# Substitutions in a minibinder against Pyricularia oryzae cutinase CUT1

The target was cutinase CUT1 from Pyricularia oryzae.

Target sequence: SPIATNVEKPSELEARQLNSVRNDLISGNAAACPSVILIFARASGEVGNMGLSAGTNVASALEREFRNDIWVQGVGDPYDAALSPNFLPAGTTQGAIDEAKRMFTLANTKCPNAAVVAGGYSQGTAVMFNAVSEMPAAVQDQIKGVVLFGYTKNLQNRGRIPDFPTEKTEVYCNASDAVCFGTLFLLPAHFLYTTESSIAAPNWLIRQIRAA

Starting binder sequence: NELLDEFYVRLVEVFHRLNSDEEKEEYDEYLEKFNELLIKYPKNGEFPEEFFEELEELFEEFKERFR

Folding the sequences together gives this model.
């Protein structure tokens, strides 16, 4: 068999493929801005700033399409993805909302000509709907599409992000995912967005990017 | 709420490794009990000590069943 130091182990490949921490926007050079920037807020309990499921699935699919012409950014500290902030009126903490707003503002100032797309899963949907709805028009105009998986305020916000165009919003709510229907009950369907985040949502986001 | 976060993370991890119909049925019962605790207590920004006492008992039972 290959020498271990010269051949990646399956666990190392999986860690690289499921990279839960992405900071391309923060670390990127404004002289080398990409055509596309993804900003994603992970679910409660997920590690890093992208998590290990919906965020990385969307990022991987978009990276296959755009190769090196995309930056991927997770919404990190002070968003810690703890469960209890879901019970706050906003569905998350103000610190989390402010960090997402900071990322959208940074995308606009550093790379004003990039198309921004965004997404959130579970608590991350509350991070995103609050941040996006609160951005000034110039920053909102840069956002070409937002995907929301297990949208915790889906019922209350009638499937949309307040003050943001419905044609730029796509909600993925499994029929038996109770958080989408006015509760915070955790049913098994809440954990099952693999196909949506790997295929449906990235394809929709690609269409949004190319129509802009 | 370290205990709450730990239990929730474990619920998600166990969900993704369920194998049999029996395991799925038992898991669903624990998930239902977890949800019932979240409804039973007031949500005025804080969870009372009684919530955490019941939560800890449920979590220990869950961990024993789904090592």
């Amino acid at each position: 068999s290959p020498i271990a130091t010269n051949v990646e182990k399956p666990s190392e490949l999986e860690a690289r493929q499921l990279n839960s921490v992405r900071n391309d926007l923060i670390s990127g050079n404004a002289a080398a801005c990409p055509s596309v920037i993804l900003i994603f807020a992970r679910a409660s309990g997920e590690v890093g700033n992208m998590g290990l499921s919906a965020g990385t699935n969307v990022a991987s699919a978009l990276e296959r399409e755009f190769r090196n012409d995309i930056w991927v950014q997770g919404v990190g500290d002070p968003y810690d993805a703890a469960l209890s902030p879901n019970f706050l009126p906003a569905g998350t903490t103000q610190g989390a909302i402010d960090e997402a707003k900071r990322m959208f503002t940074l995308a606009n100032t550093k790379c004003p000509n990039a198309a921004v797309v965004a997404g959130g899963y579970s608590q991350g949907t509350a991070v995103m709907f609050n941040a996006v709805s609160e951005m000034p028009a110039a920053v909102q105009d840069q956002i070409k599409g937002v995907v929301l998986f297990g949208y915790t305020k889906n019922l209350q916000n009638r499937g949309r992000i307040p003050d943001f165009p419905t044609e730029k919003t796509e909600v993925y709510c499994n029929a038996s995912d109770a958080v989408c229907f006015g509760t915070l009950f955790l049913l098994p369907a809440h954990f099952l967005y693999t196909t949506e985040s790997s295929i449906a949502a990235p394809n929709w986001l690609i269409r949004q990017i190319r129509a802009a | 709420n370290e205990l709450l976060d730990e239990f929730y993370v474990r619920l998600v991890e166990v969900f993704h490794r369920l194998n049999s119909d029996e395991e799925k049925e038992e898991y669903d019962e624990y998930l239902e009990k977890f949800n019932e605790l979240l409804i039973k207590y007031p949500k005025n920004g804080e969870f009372p000590e009684e919530f955490f006492e019941e939560l800890e008992e449920l979590f220990e039972e869950f961990k024993e069943r789904f090592r």

All structures and binding effects described here were predicted by computation, and none was measured experimentally.

## N35->S

The substitution N35->S, in the binder's second helix, was predicted to be beneficial. Serine gave up asparagine's packing against target L186 but kept the hydrogen bond to its backbone and the contact with target F185. Binder E32 and E36 also reached F185, and binder L31 reached target F191, suggesting that the shorter side chain let the helix settle closer. This design became the baseline.

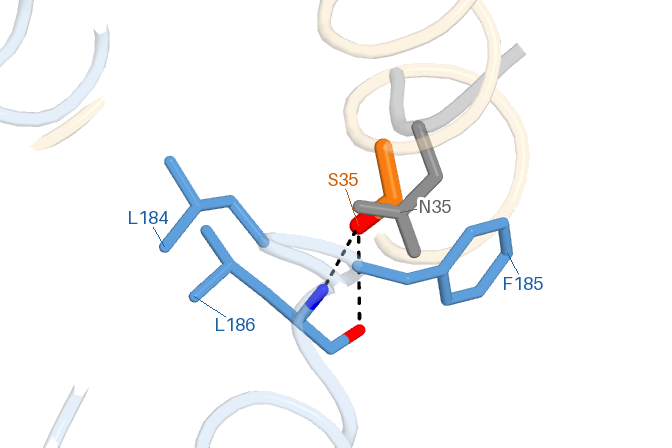
N35->S beside target L184, F185 and L186, with the old side chain in gray, the new one in orange and target residues in blue. Only one of the repeated predictions is pictured each time, with dashes for its possible hydrogen bonds; the text goes by what most predictions agree on, which may be fewer bonds.

## L38->F

With L38->F in the second helix, the design scored far below the baseline and was discarded. Leucine had rested against target L83 and F87, whereas the phenylalanine variant could not be placed reliably on the target. The ring may have been too bulky, but no dependable contacts were available to confirm this.

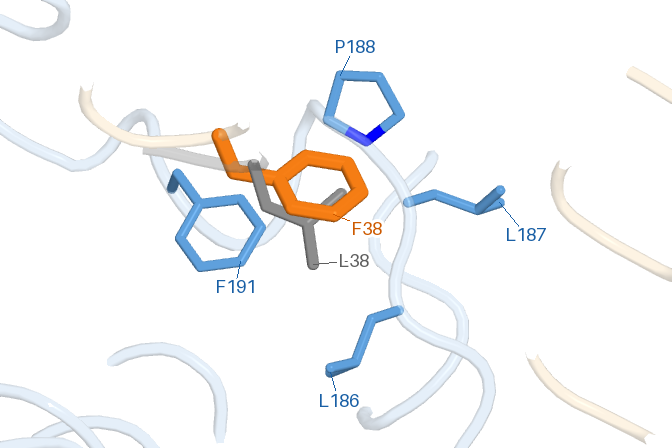
L38->F with target L186, L187, P188 and F191, the old binder superimposed on the new pose.

## F15->I

F15->I, in the first helix, was expected to reduce affinity. Phenylalanine had spanned target P188, F191 and L192, and the shorter isoleucine no longer reached L192. New contacts from binder N19 and E23 to target I3 apparently did not compensate for poorer coverage of this hydrophobic patch. F15 was retained.

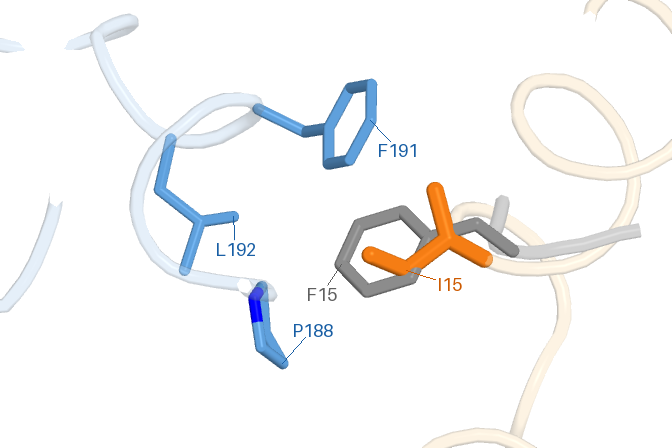
F15->I with target P188, F191 and L192.

## P42->A

The modelled interface improved with P42->A, in the loop after the binder's second helix. Both proline and alanine lay against target F87, so the contacts did not explain the gain. Releasing proline's backbone constraint may have let the loop fit more comfortably around the aromatic ring. A42 joined S35 in the baseline.

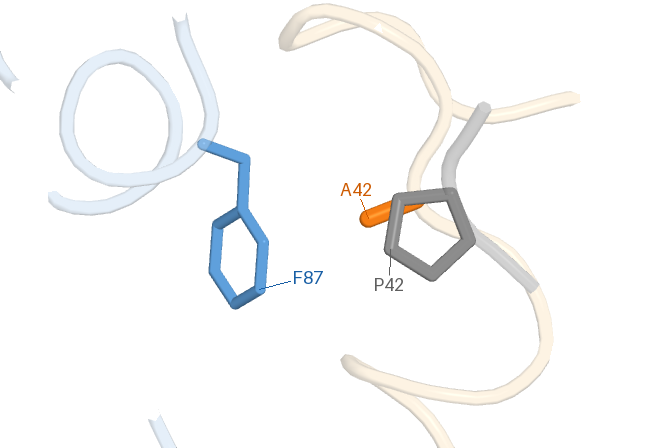
P42->A next to target F87.

## S35->N

S35->N, which restored the starting residue, was predicted to be strongly deleterious. Asparagine kept the hydrogen bond to the backbone of target L186 and regained packing on that residue. However, binder L31 lost target F191, and binder E32 and E36 lost target F185. This reversal of the earlier gains supported the inference that a small residue allowed a closer approach, and serine stayed.

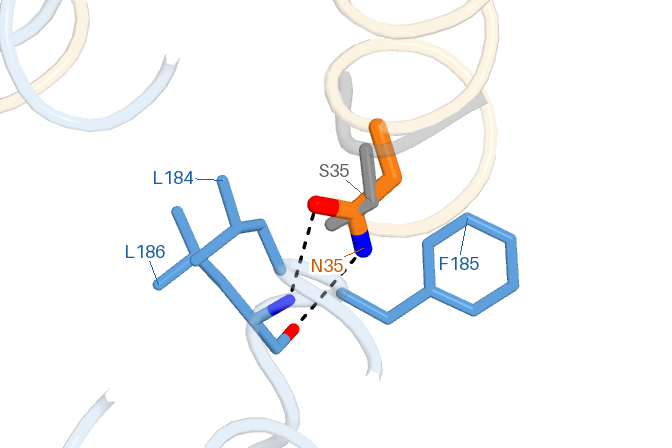
S35->N with target L184, F185 and L186.

## S35->I

The design carrying S35->I scored far below the baseline and was not kept. No reliable binding arrangement emerged for it. Isoleucine lacks a side-chain donor for a hydrogen bond to the backbone of target L186, and its branched bulk may also have crowded the site where serine met target F185.

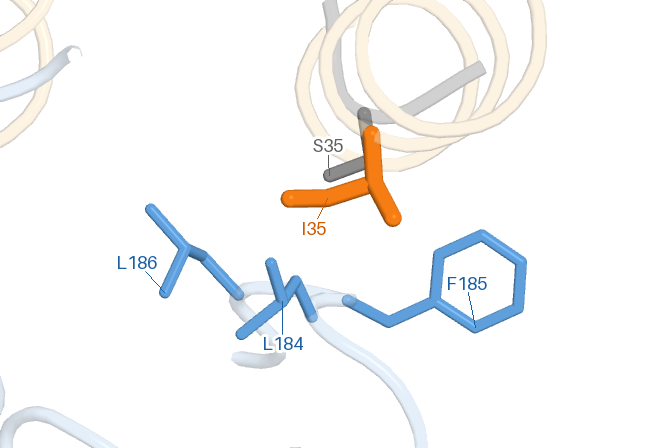
S35->I with target L184, F185 and L186.

## D28->E and E32->K

Together, D28->E and E32->K in the second helix were expected to enhance affinity slightly. Aspartate had only grazed target P188, whereas glutamate, longer by a methylene group, packed against it. Lysine preserved the contact between position 32 and target F185 despite the charge reversal. Added reach was a plausible explanation, but the individual contributions were not resolved. Both substitutions were carried forward.

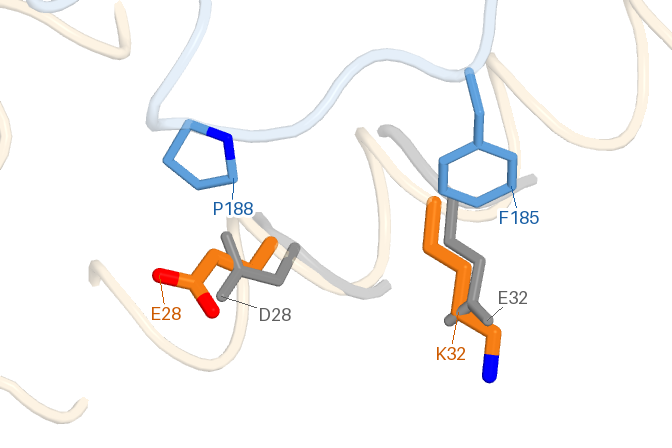
D28->E and E32->K with target F185 and P188.

## E13->N

E13->N, in the first helix, was predicted to be neutral. Glutamate's contact with target P2 became marginal with asparagine. Meanwhile, binder H16 gained a backbone hydrogen bond with target T5, and binder R17 packed on target S1 and hydrogen-bonded to its backbone. These exchanges at the target's N terminus appeared to bring no net benefit, and E13 was kept.

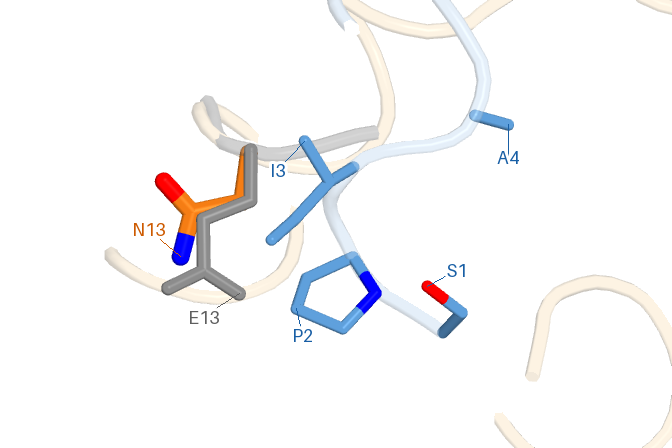
E13->N near target S1, P2, I3 and A4.

## H16->F and G45->A

When H16->F in the first helix was combined with G45->A in the binder's loop, the modelled interface deteriorated. Phenylalanine engaged target F191 more fully than histidine had. Alanine touched target S84, F87 and L88, but lacked glycine's backbone-to-backbone hydrogen bond with F87. Elsewhere, binder N1 gained a hydrogen bond to target S84, and binder V9 lost contact with target G45.

The lost backbone bond may have outweighed the added packing, although neither substitution was tested alone. The pair was dropped.

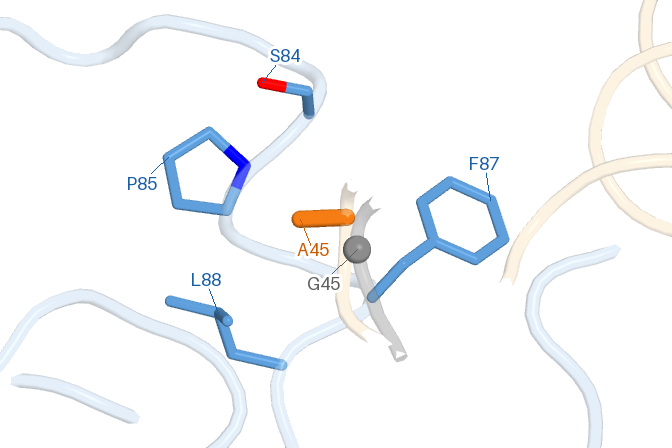
Binder G45->A with target S84, P85, F87 and L88.

## L38->N and I39->L

The pair L38->N and I39->L, late in the second helix, was predicted to be beneficial. Asparagine maintained the contact with target F87, while leucine at position 39 reached target L184 as well as the F185 that isoleucine had touched. Leucine branches farther from the backbone and may have fitted this hydrophobic loop better, but the gain could not be assigned to either substitution. Both entered the baseline.

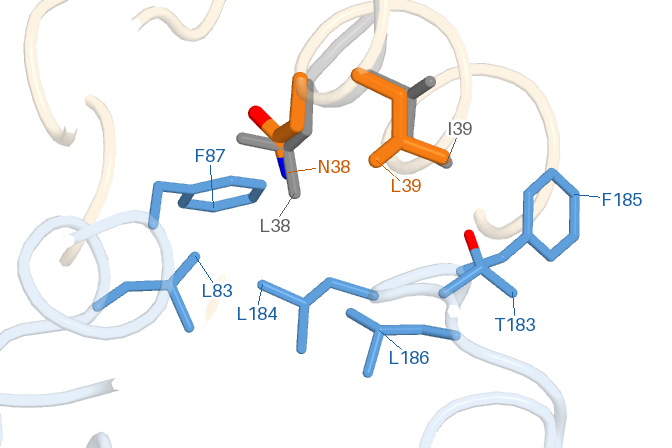
L38->N and I39->L with target L83, F87, T183, L184, F185 and L186.

## E28->A

With E28->A, the design scored about level with the baseline. Alanine lost glutamate's contact with target P188 and found no stable replacement, and binder E36 lost target F185. Binder V12 picked up target S1 and P2, and binder H16 also reached P2. Either these changes offset one another or the contact at position 28 contributed little. E28 remained.

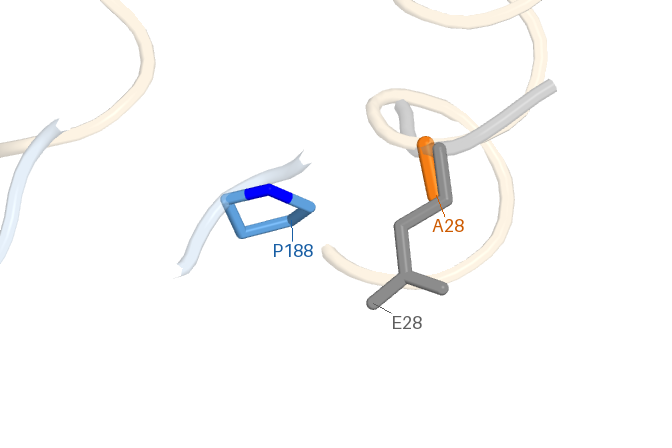
E28->A beside target P188.

## V12->W and L39->V

Combining V12->W in the first helix with L39->V in the second was expected to reduce affinity. Valine at position 12 had contacted target F191, whereas tryptophan lay against target A43, E46 and Y121, and binder Y8 gained target G45. At position 39, leucine's packing on target L184 and F185 dwindled to glancing contacts with these residues and T183. Either loss of hydrophobic packing could have been responsible, and neither substitution was adopted.

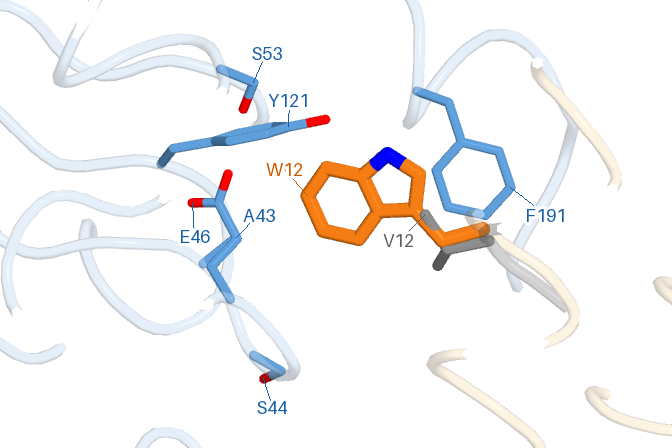
V12->W with target A43, S44, E46, S53, Y121 and F191.

## V12->F and L31->F

V12->F and L31->F, in the first and second helices, were jointly predicted to be neutral. Each ring kept its predecessor's partners: target F191 for position 12, and target L186, L187, P188 and F191 for position 31. Binder Y27, K32 and S35 gained packing on target P188, L187 and L186, respectively, while binder F34 lost L186. The larger side chains seemed to redistribute the packing without improving it, and the baseline was unchanged.

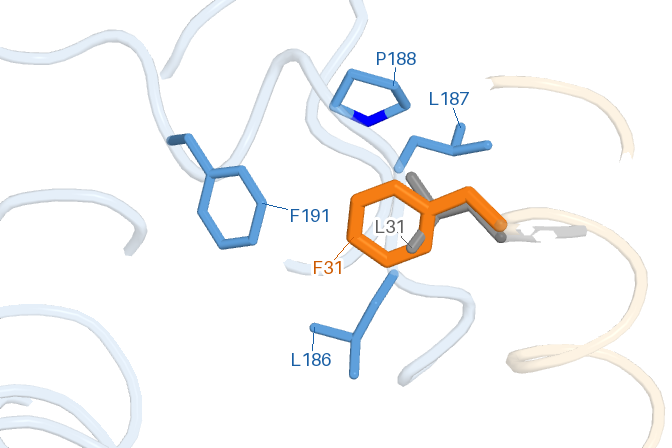
L31->F with target L186, L187, P188 and F191.

## V12->Y

The single substitution V12->Y scored below the baseline and was set aside. Tyrosine contacted target F191 just as valine had, so the contacts offered no explanation. A hydroxyl group in nonpolar surroundings may have been costly, although the comparison with phenylalanine was imperfect because that design also carried L31->F.

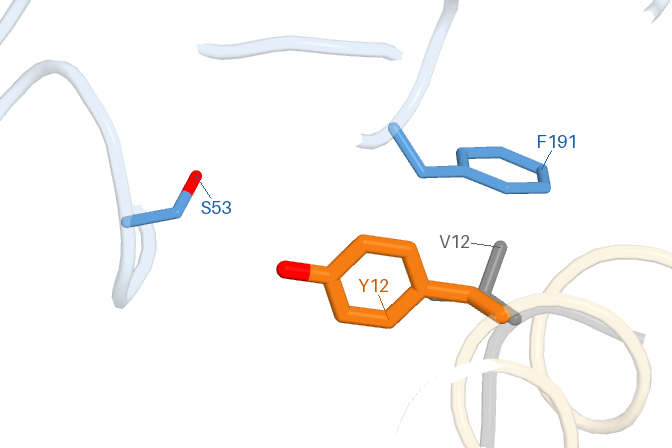
V12->Y with target S53 and F191.

## E28->L and E36->L

E28->L and E36->L in the second helix left predicted affinity essentially unchanged. The leucines contacted target P188 and F185, respectively, as the glutamates had. Glutamate's methylene groups may already have supplied what packing these positions could offer, leaving little to gain from greater hydrophobicity. Both glutamates were retained.

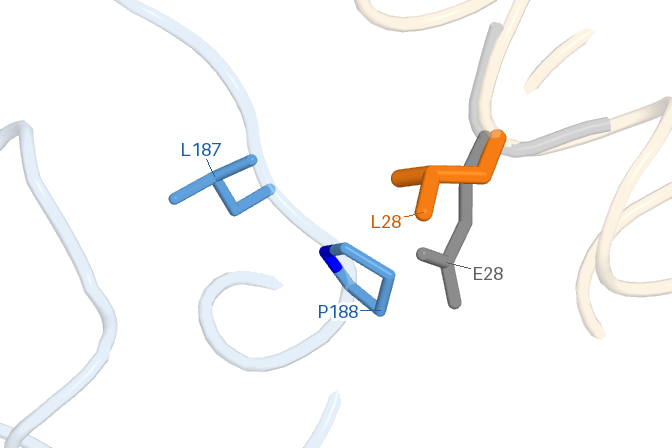
E28->L with target L187 and P188.

## L39->E

L39->E was predicted to be deleterious. Leucine had packed against target L184 and F185, whereas glutamate only brushed T183 and F185. A charged carboxylate probably suited this hydrophobic surface poorly, and the weakened packing resembled that seen with valine at the same position. L39 stayed in the baseline.

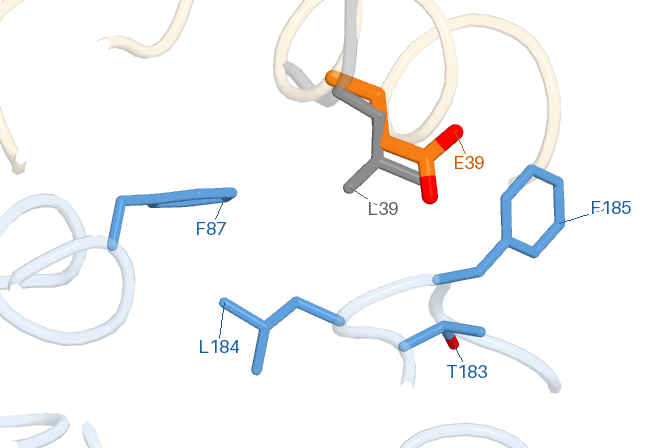
L39->E with target F87, T183, L184 and F185.

## N44->Y

With N44->Y in the binder's loop, the modelled interface deteriorated slightly. Asparagine had lightly touched target F87, L88 and P89, while tyrosine settled on P89 alone. Binder N1 gained a hydrogen bond to target S84, and binder V12 and H16 reached target P2. These added contacts did not account for the small decline, and N44 was kept.

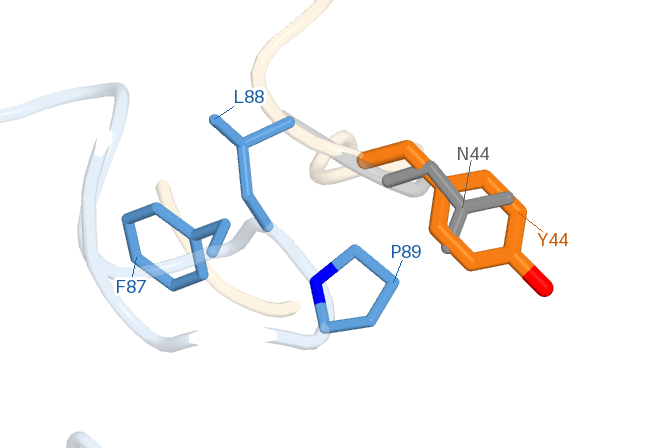
N44->Y with target F87, L88 and P89.

## Final design and interface preferences

The best design carried D28->E, E32->K, N35->S, L38->N, I39->L and P42->A. It scored far above the starting binder, and its interface was predicted with confidence.

Final binder sequence: NELLDEFYVRLVEVFHRLNSDEEKEEYEEYLKKFSELNLKYAKNGEFPEEFFEELEELFEEFKERFR

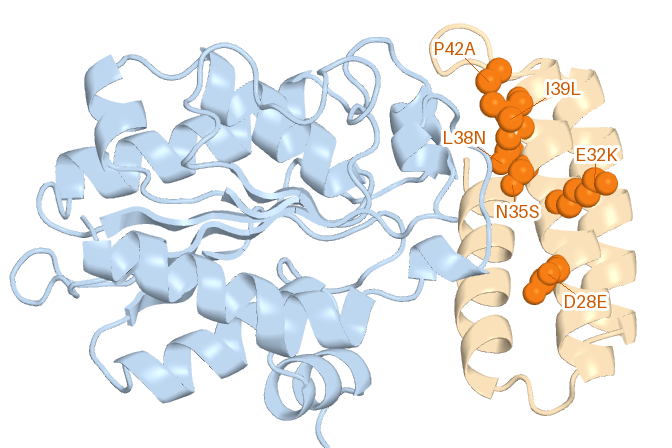
The final complex, with the target in pale blue, the binder in pale orange and side chains that differ from the start as orange spheres.

The predictions favored a binder that covered two largely hydrophobic stretches of the target, A82 to F87 and L184 to L192. Binder Y8 and F34 bridged them through target L83 and L186. Binder L4, D5 and F47 lined the first stretch, with D5 hydrogen-bonded to the backbone of L83. These binder positions were never varied, so their roles were inferred from contacts alone.

Along the second stretch, the clearest predicted preference was for a small hydrogen-bond donor at binder position 35, where serine outperformed asparagine and isoleucine. The predictions also favored phenylalanine over isoleucine at 15, and leucine at 39 against target L184 and F185. Nonpolar residues suited binder positions 12 and 31, with valine and leucine sufficient. Around target F87, the preferred binder combination was compact: asparagine at 38, alanine at 42 and a glycine at 45 that formed a backbone hydrogen bond.

The predictions argued against added bulk at binder position 35, phenylalanine at 38, glutamate at 39 and tyrosine at 12 or, more mildly, 44. Leucines at 28 and 36 and extra contacts with the target's N terminus brought no evident advantage. Overall, they favored close fit and preserved hydrogen bonds to the target's backbone over larger side chains.